Researcher: A methionine in a loop, with a phenylalanine and several lysines for company, marks the site on our target, an MmcQ/YjbR family DNA-binding protein from Bacteroidota.

Target sequence: MEHFDWVQQICESKALVTAEFPFNETTIVWKVAGKMFCLGDIESFQSIALKCDPEKALELRSEYPQIKGAFHMSKVHWNDITFEGLSKPFVESLINHSYEIVVQKLPKETREIILHQ

Starting minibinder, 76 residues: QKFNKEEVFEEFREIAEAYDGGAGPTLDEFEKSASDDDDLTADDLEDLLDYLKAGGASDEAIEKFEELIEELKEDN

Modelled complex:
């Protein structure tokens, strides 16, 4: 799967990340310290759901047709990102942003573990 | 703003049993992965709701979970 390998590499290179199938056999969920930050359907893998700052999320949706409010989660905090027409560095920046948002809300001790990686 | 962990999960579990028994396992998994703290934050409640949505909880159950979260915030 063309997009899966590079998304997996980006996510799994980060501290305290696990990849799980908690809901069914087709939805992969990347979690940091047990909290979701990236989800996708492994059968087609044409898009991912990423957490995003609410103001940035609205800005991204207005600028990029590939970015829409998430179908399955809060549209305030989650975007669906379709890969076609977006550069890998841009999507990587969105993955990093999602990871950072989730990390910021973790307990202090957990955040310190991540910072020392 | 803090919410009692045992009370939250008891109330969420009651809603799952009443409106979507299939949400029970998802709720149990989240509870096992929750921190050892006795309290949850408002962010934790939003994370739990997102997890239940991603796990396929019914629209009716989601509506009830949302109502519960708002009630908890108002009482606290």
């Amino acid at each position: 799967m063309e997009h899966f390998d590079w998304v997996q590499q980006i996510c799994e290179s980060k501290a305290l990340v696990t990849a799980e199938f908690p809901f069914n056999e087709t939805t992969i969920v990347w979690k940091v310290a047990g909290k979701m930050f990236c989800l996708g359907d492994i059968e087609s893998f044409q898009s991912i759901a990423l957490k995003c700052d609410p103001e940035k999320a609205l800005e991204l949706r207005s600028e990029y047709p590939q970015i829409k409010g998430a179908f399955h989660m809060s549209k305030v905090h989650w975007n669906d990102i379709t890969f076609e027409g977006l550069s890998k560095p841009f999507v990587e920046s969105l993955i990093n942003h999602s990871y950072e948002i989730v990390v910021q809300k973790l307990p202090k001790e957990t955040r310190e573990i991540i910072l020392h990686q | 703003q803090k919410f009692n962990k045992e009370e939250v999960f008891e109330e969420f579990r009651e809603i799952a049993e009443a409106y979507d028994g299939g949400a029970g396992p998802t709720l149990d998994e989240f509870e096992k992965s929750a921190s050892d703290d006795d309290d949850l934050t408002a962010d934790d409640l939003e994370d739990l709701l997102d997890y239940l949505k991603a796990g396929g909880a019914s629209d009716e159950a989601i509506e009830k979970f949302e109502e519960l979260i708002e009630e908890l915030k108002e009482d606290n």

How do they meet?

Modeller: The structures and binding effects here are all computed, and would need experiments to confirm them. On the binder's helix 3, Y51, K53 and A54 cover a patch around the target's F23, M36 and M73, while aspartates pair with target lysines. Helix 2 lies alongside. Each variant is built on and compared with the template, the best design so far.

Researcher: Characterise the predicted binding outcome of Y51R.

Modeller: Greatly impaired binding. The tyrosine rests against the target's P22, F23, K31 and M36 and hydrogen-bonds to K31. With arginine, no reliable complex emerges. Probably this largely nonpolar patch needs the ring, and a positive charge sits badly beside the lysine.

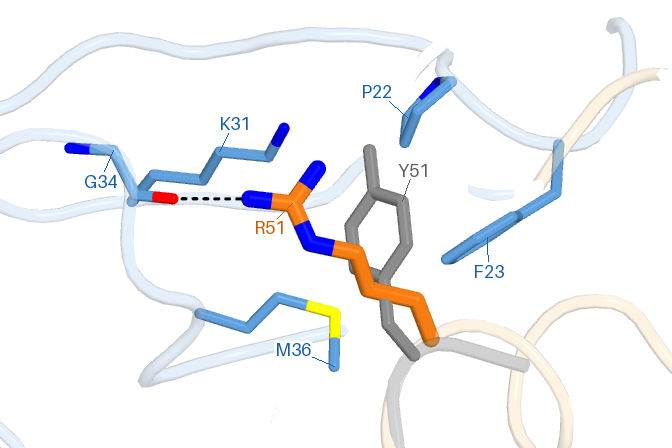
Y51R near target P22, F23, K31 and M36, with the old side chain gray, the new one orange and target residues blue. Throughout, dashed lines are the polar contacts of just the one model drawn; some don't hold up in repeat predictions, and the text doesn't count them.

Researcher: Is predicted binding preserved, improved or reduced following S33D?

Modeller: Preserved, so the template stays. Serine 33, on helix 2, has no lasting contact. Aspartate forms a salt bridge with target K31 but also approaches the acidic E20, so attraction and repulsion may cancel.

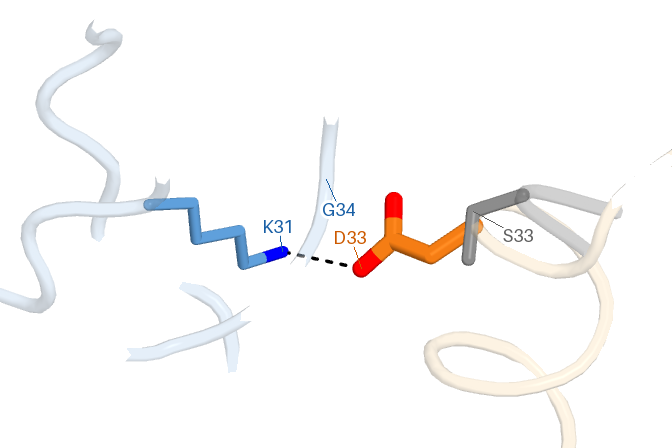
S33D beside target K31 and G34.

Researcher: Claim: D44Q+K53L and the template are predicted to bind about equally. True or false?

Modeller: True, and neither swap is kept. Glutamine gives up the salt bridge to target K35, leucine meets target M73 as lysine does, and binder D50 loses its hydrogen bond to the target's S74 backbone. Those losses may be cheap, or leucine may offset them.

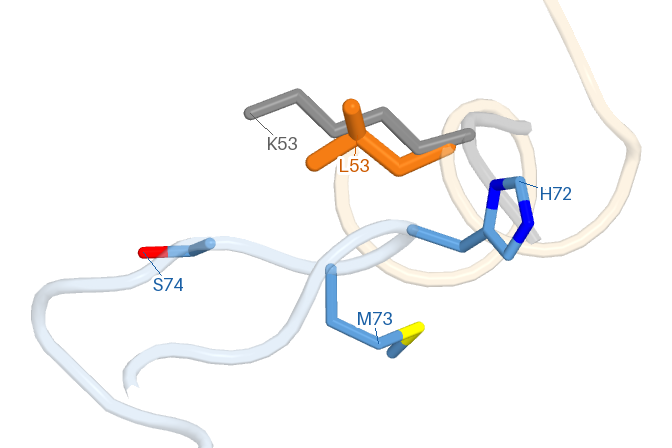
K53L with target H72, M73 and S74.

Researcher: Tell me if T26I+G55Y compromises modelled binding.

Modeller: Yes, it does. In the template, T26 leans on target F23 and G55 just grazes it, whereas the variant cannot be placed with confidence. Added bulk may crowd that ring, though either swap could be responsible.

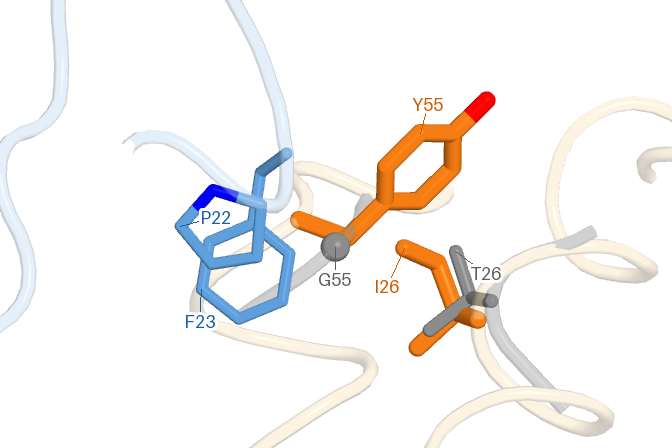
T26I+G55Y near target P22 and F23.

Researcher: What binding outcome is expected for K53M?

Modeller: Improved binding, making this the new template. Methionine keeps the contact with target M73 and extends to S74, although binder D50 loses its hydrogen bond to that serine's backbone. A flexible, uncharged side chain plausibly suits the target's methionine better than lysine does.

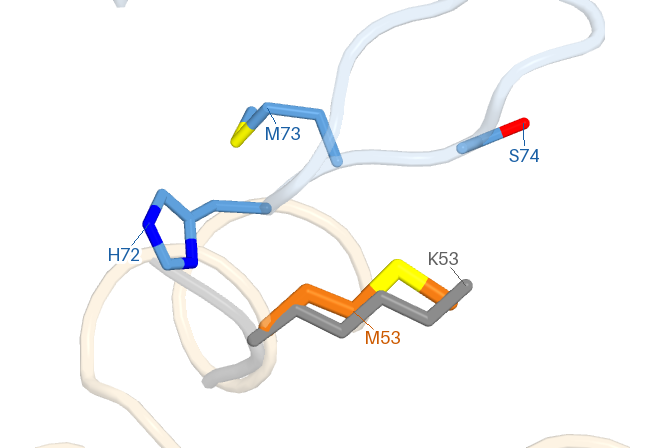
K53M with target H72, M73 and S74.

Researcher: Does D44W+D47E preserve, improve or reduce computed binding?

Modeller: It reduces it. Both aspartates form salt bridges to target K35, and D47 also to target K51. These all go: tryptophan merely brushes K35, while glutamate lies against it and hydrogen-bonds to the target's M36 backbone. A new bridge from binder D38 to K35 apparently cannot compensate.

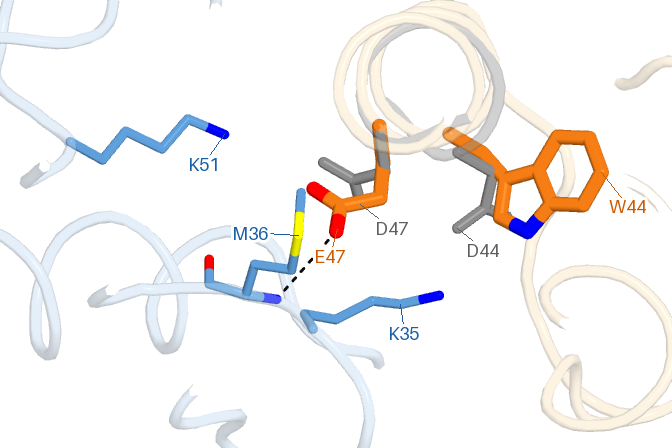
D44W+D47E among target K35, M36 and K51.

Researcher: True or false: E29F+D43L should bind about as well as the template.

Modeller: False; it is predicted to bind far worse, with no dependable arrangement. E29 touches target P22 near the like-charged E20, and D43 forms a salt bridge with target K105. Losing that bridge may outweigh any relief from repulsion, but the swaps' effects cannot be separated.

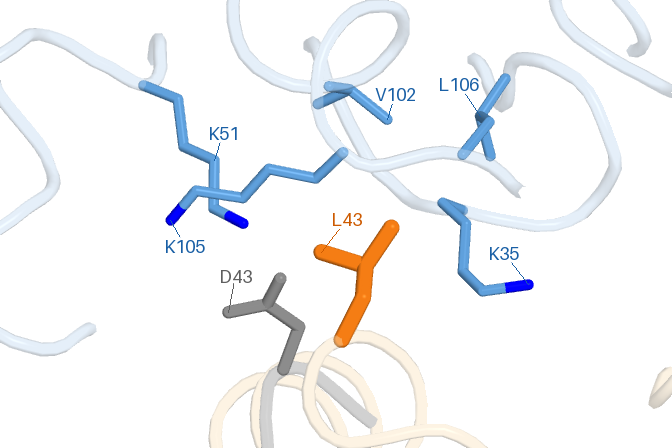
D43L with target K35, K51, V102, K105 and L106.

Researcher: Is D47E+A54K expected to compromise binding?

Modeller: Yes. Glutamate again trades the bridges to target K35 and K51 for contact with K35 and M36, including a backbone hydrogen bond. A54 nestles among target F23, M36 and M73; lysine reaches L39 in place of M36, and binder M53 slips off target S74. Both the lost bridges and a charge in nonpolar surroundings could contribute.

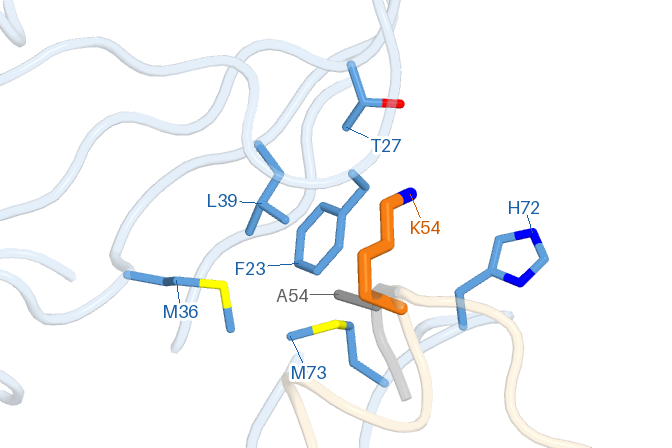
A54K among target F23, M36, L39, H72 and M73.

Researcher: Characterise the modelled outcome of F9L+S33D.

Modeller: Improved binding, and both swaps join the template. Position 9, on helix 1, has no steady target contact either way. D33 now touches target G34 and bridges to K31, still near E20. Binder E29 also pairs with K31, though binder K32 comes close to it. Binder Y51 leaves target P22 and K31 and hydrogen-bonds to the G34 backbone. Since S33D alone is neutral in the starting design, F9L may adjust the helices, or the aspartate may depend on K53M.

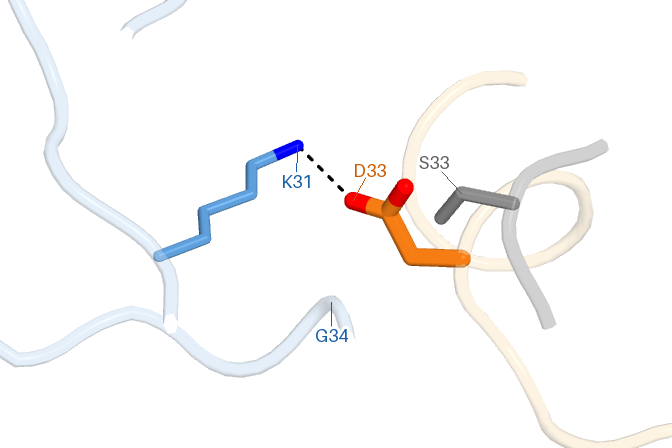
S33D with target K31 and G34.

Researcher: After E29W+A54F, is predicted binding preserved, improved or reduced?

Modeller: Sharply reduced, with no convincing complex. Tryptophan cannot make E29's salt bridge to target K31. A54 fits against target F23 and M73, close enough for a backbone hydrogen bond with H72, so phenylalanine may be too large there.

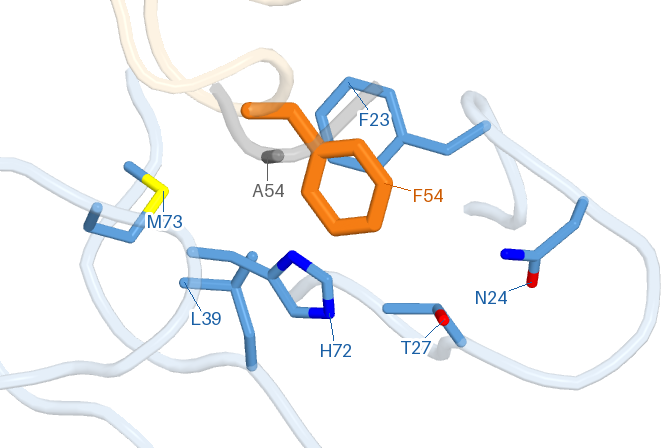
A54F among target F23, L39, H72 and M73.

Researcher: Claim: D47R+Y51K roughly matches the template in computed binding. True or false?

Modeller: False; it is far worse, and its position on the target is uncertain. D47 pairs with target K35 and K51, while Y51 covers target F23 and M36 and bonds to the G34 backbone. The swaps remove both acid and ring, and the nearby lysines probably repel their replacements.

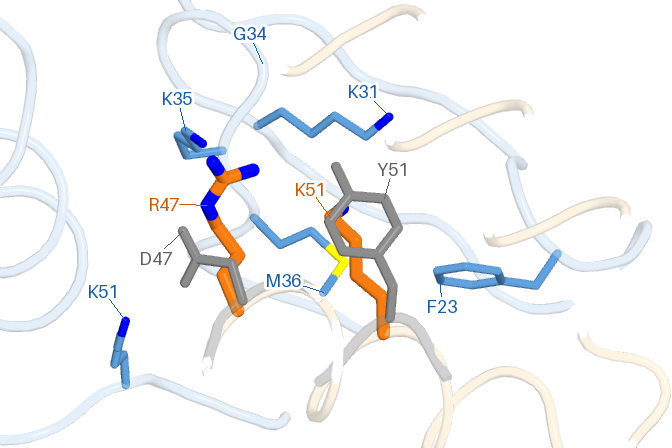
D47R+Y51K laid onto the earlier design's pose, with target F23, K31, K35, M36 and K51.

Researcher: Tell me if N4D compromises predicted binding.

Modeller: No, it is about the same, and the template stands. Neither asparagine nor aspartate engages the target from this loop.

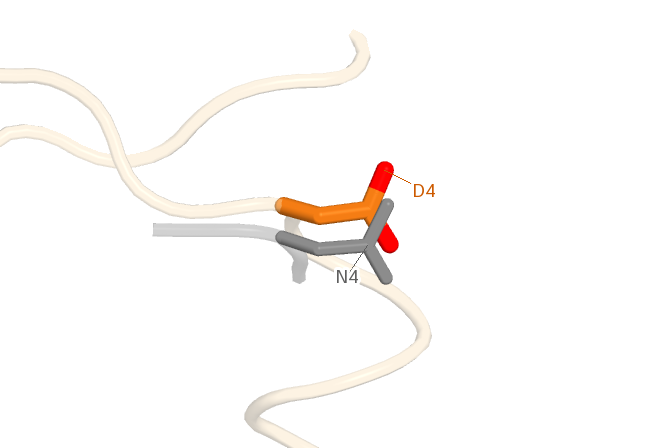
N4D, with no target residue close enough to draw.

Researcher: Describe the expected binding outcome of D43Y+E46W.

Modeller: Severely impaired binding. Tyrosine still touches target K105 and gains a hydrogen bond to K51, but the K105 salt bridge goes, as does binder D47's bridge to K51. E46 skims target H77, whereas tryptophan finds no stable partner. The lost charge pairs are a likely cause.

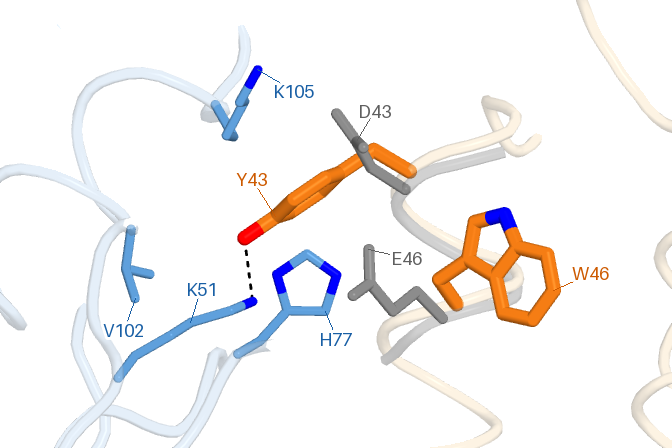
D43Y+E46W with target K51, H77, V102 and K105.

Researcher: Is modelled binding preserved, improved or reduced with E29D+M53L?

Modeller: Reduced. Aspartate keeps glutamate's relationships with target E20, P22 and K31, and leucine still meets target M73 and S74. The contacts don't explain the drop.

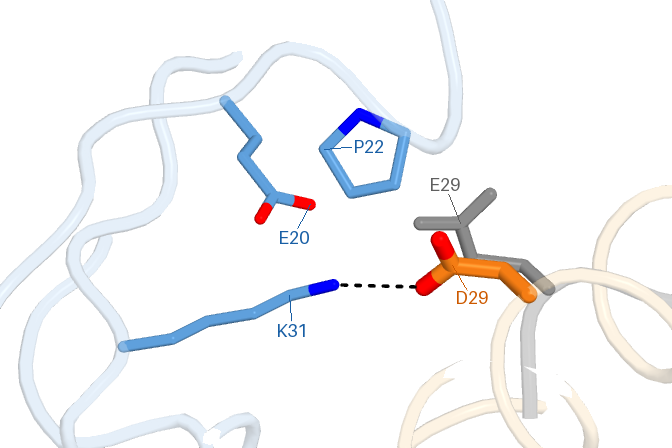
E29D beside target E20, P22 and K31.

Researcher: True or false: K32Y and the template are expected to bind about equally.

Modeller: False; the prediction is worse. Binder K32 forms a salt bridge with target E20, while tyrosine makes no consistent contact. That pairing seems worth the cost of sitting near the target's positive K31.

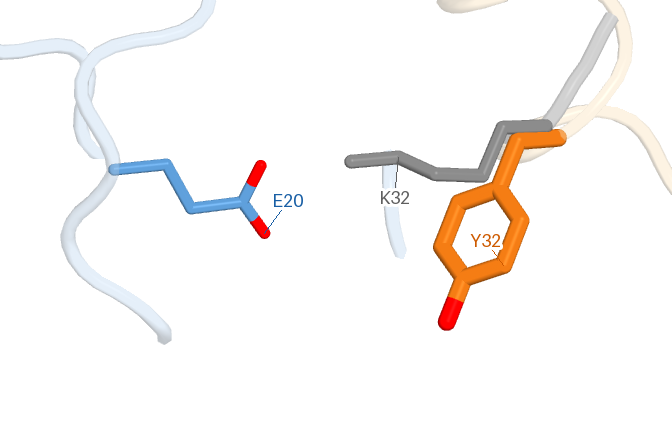
K32Y near target E20.

Researcher: Does E46Q+D50Y compromise computed binding?

Modeller: Yes, heavily, leaving no trustworthy complex. E46 hardly reaches target H77, but D50 sits against target M73 and W78 and hydrogen-bonds to the latter. A bulky tyrosine there is the likelier culprit, though neither swap appears alone.

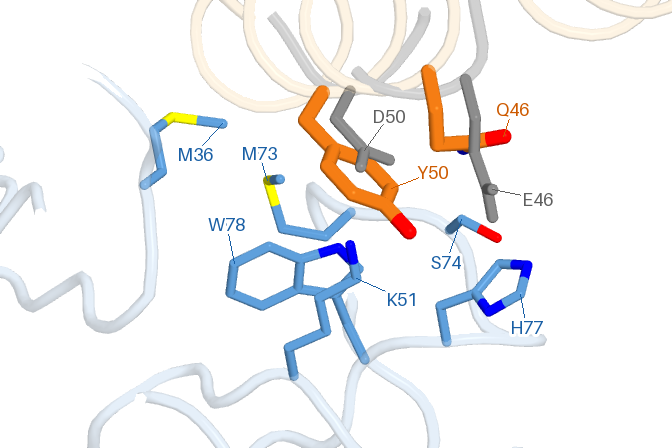
E46Q+D50Y with target M73, S74, H77 and W78.

Researcher: Characterise the predicted effect of G21P+D37Y.

Modeller: Improved binding, and both swaps carry forward. Neither original residue holds a target contact, nor does the proline, and tyrosine only grazes target K35 and P107. Binder K32 is no longer close to target K31. Less repulsion or a stiffer backbone might help, but the contacts offer no clear explanation.

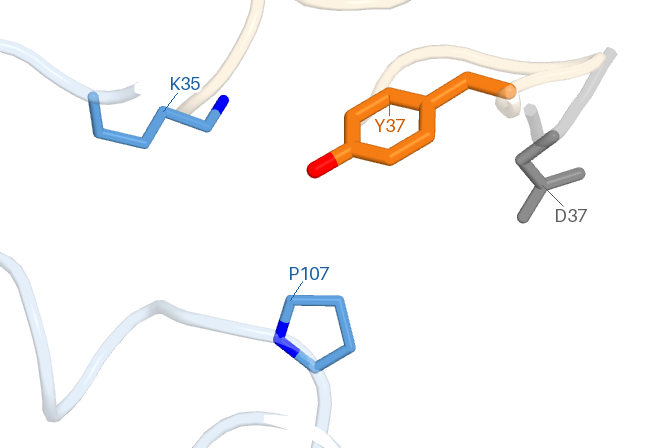
D37Y near target K35 and P107.

Researcher: Does D38E+E60K leave expected binding preserved, improved or reduced?

Modeller: Preserved, and neither is adopted. Loop position 38 and position 60, on helix 4, have no persistent target contact before or after.

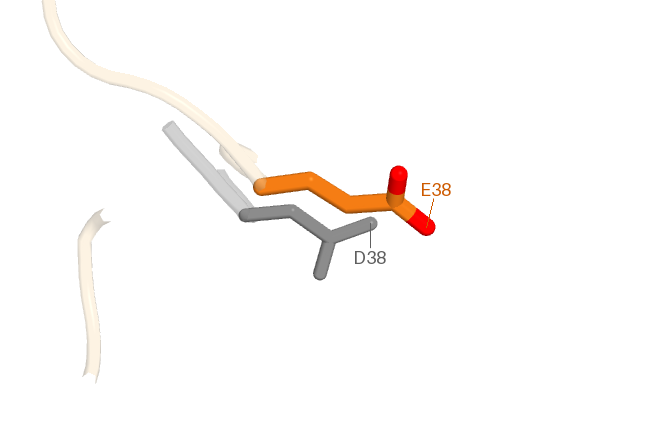
D38E, with no target residue near enough to show.

Researcher: Claim: D47E+M53D binds about like the template in the predictions. True or false?

Modeller: False; far worse. Glutamate again touches target K35 and bonds to the M36 backbone, losing the bridges to K35 and K51. Aspartate 53 leaves target M73 and S74 for H72, while binder D50 regains its bond to the S74 backbone. That apparently cannot repay the lost charge pairing and nonpolar contact.

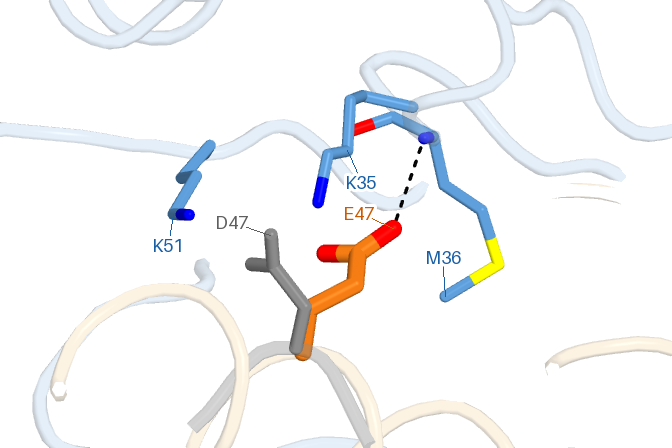
D47E with target K35, M36 and K51.

Researcher: Which design is best overall?

Modeller: The one carrying F9L+G21P+S33D+D37Y+K53M. It is predicted to bind far better than the start, with moderate confidence in its interface.

Final sequence: QKFNKEEVLEEFREIAEAYDPGAGPTLDEFEKDASDYDDLTADDLEDLLDYLMAGGASDEAIEKFEELIEELKEDN

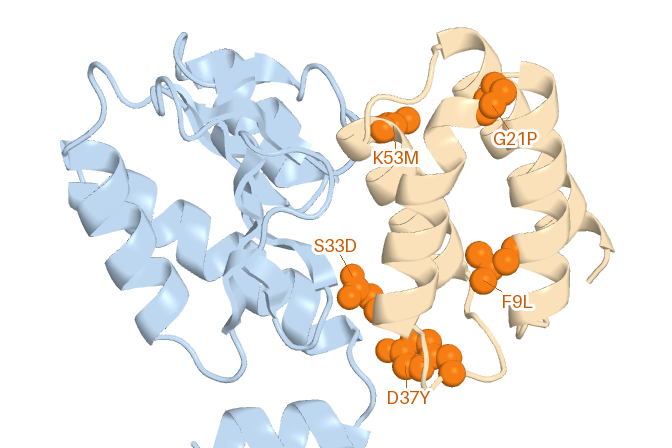
The whole final complex, target pale blue and binder pale orange, with side chains that differ from the start as orange spheres.

Researcher: What does this target want from a binder?

Modeller: The predictions favor a nonpolar centre on helix 3: aromatic Y51 against target F23 and M36, small A54 against target F23 and M73, and flexible M53 against target M73 and S74. Beside them, binder D50 hydrogen-bonds to target W78.

Around that centre they favor complementary charges. Binder D43 pairs with target K105, and binder D47 with target K35 and K51. Length seems to matter at 47, since every glutamate variant loses those bridges, though each carries another swap. D44's bridge to K35 looks more dispensable. On helix 2, E29 and D33 pair with target K31, and binder K32 is best left a lysine.

The predictions discourage positive charge at 51 and, on the less certain evidence of paired swaps, large side chains at 50, 54 or 55, an acid at 53, and replacing the aspartates at 43 or 47.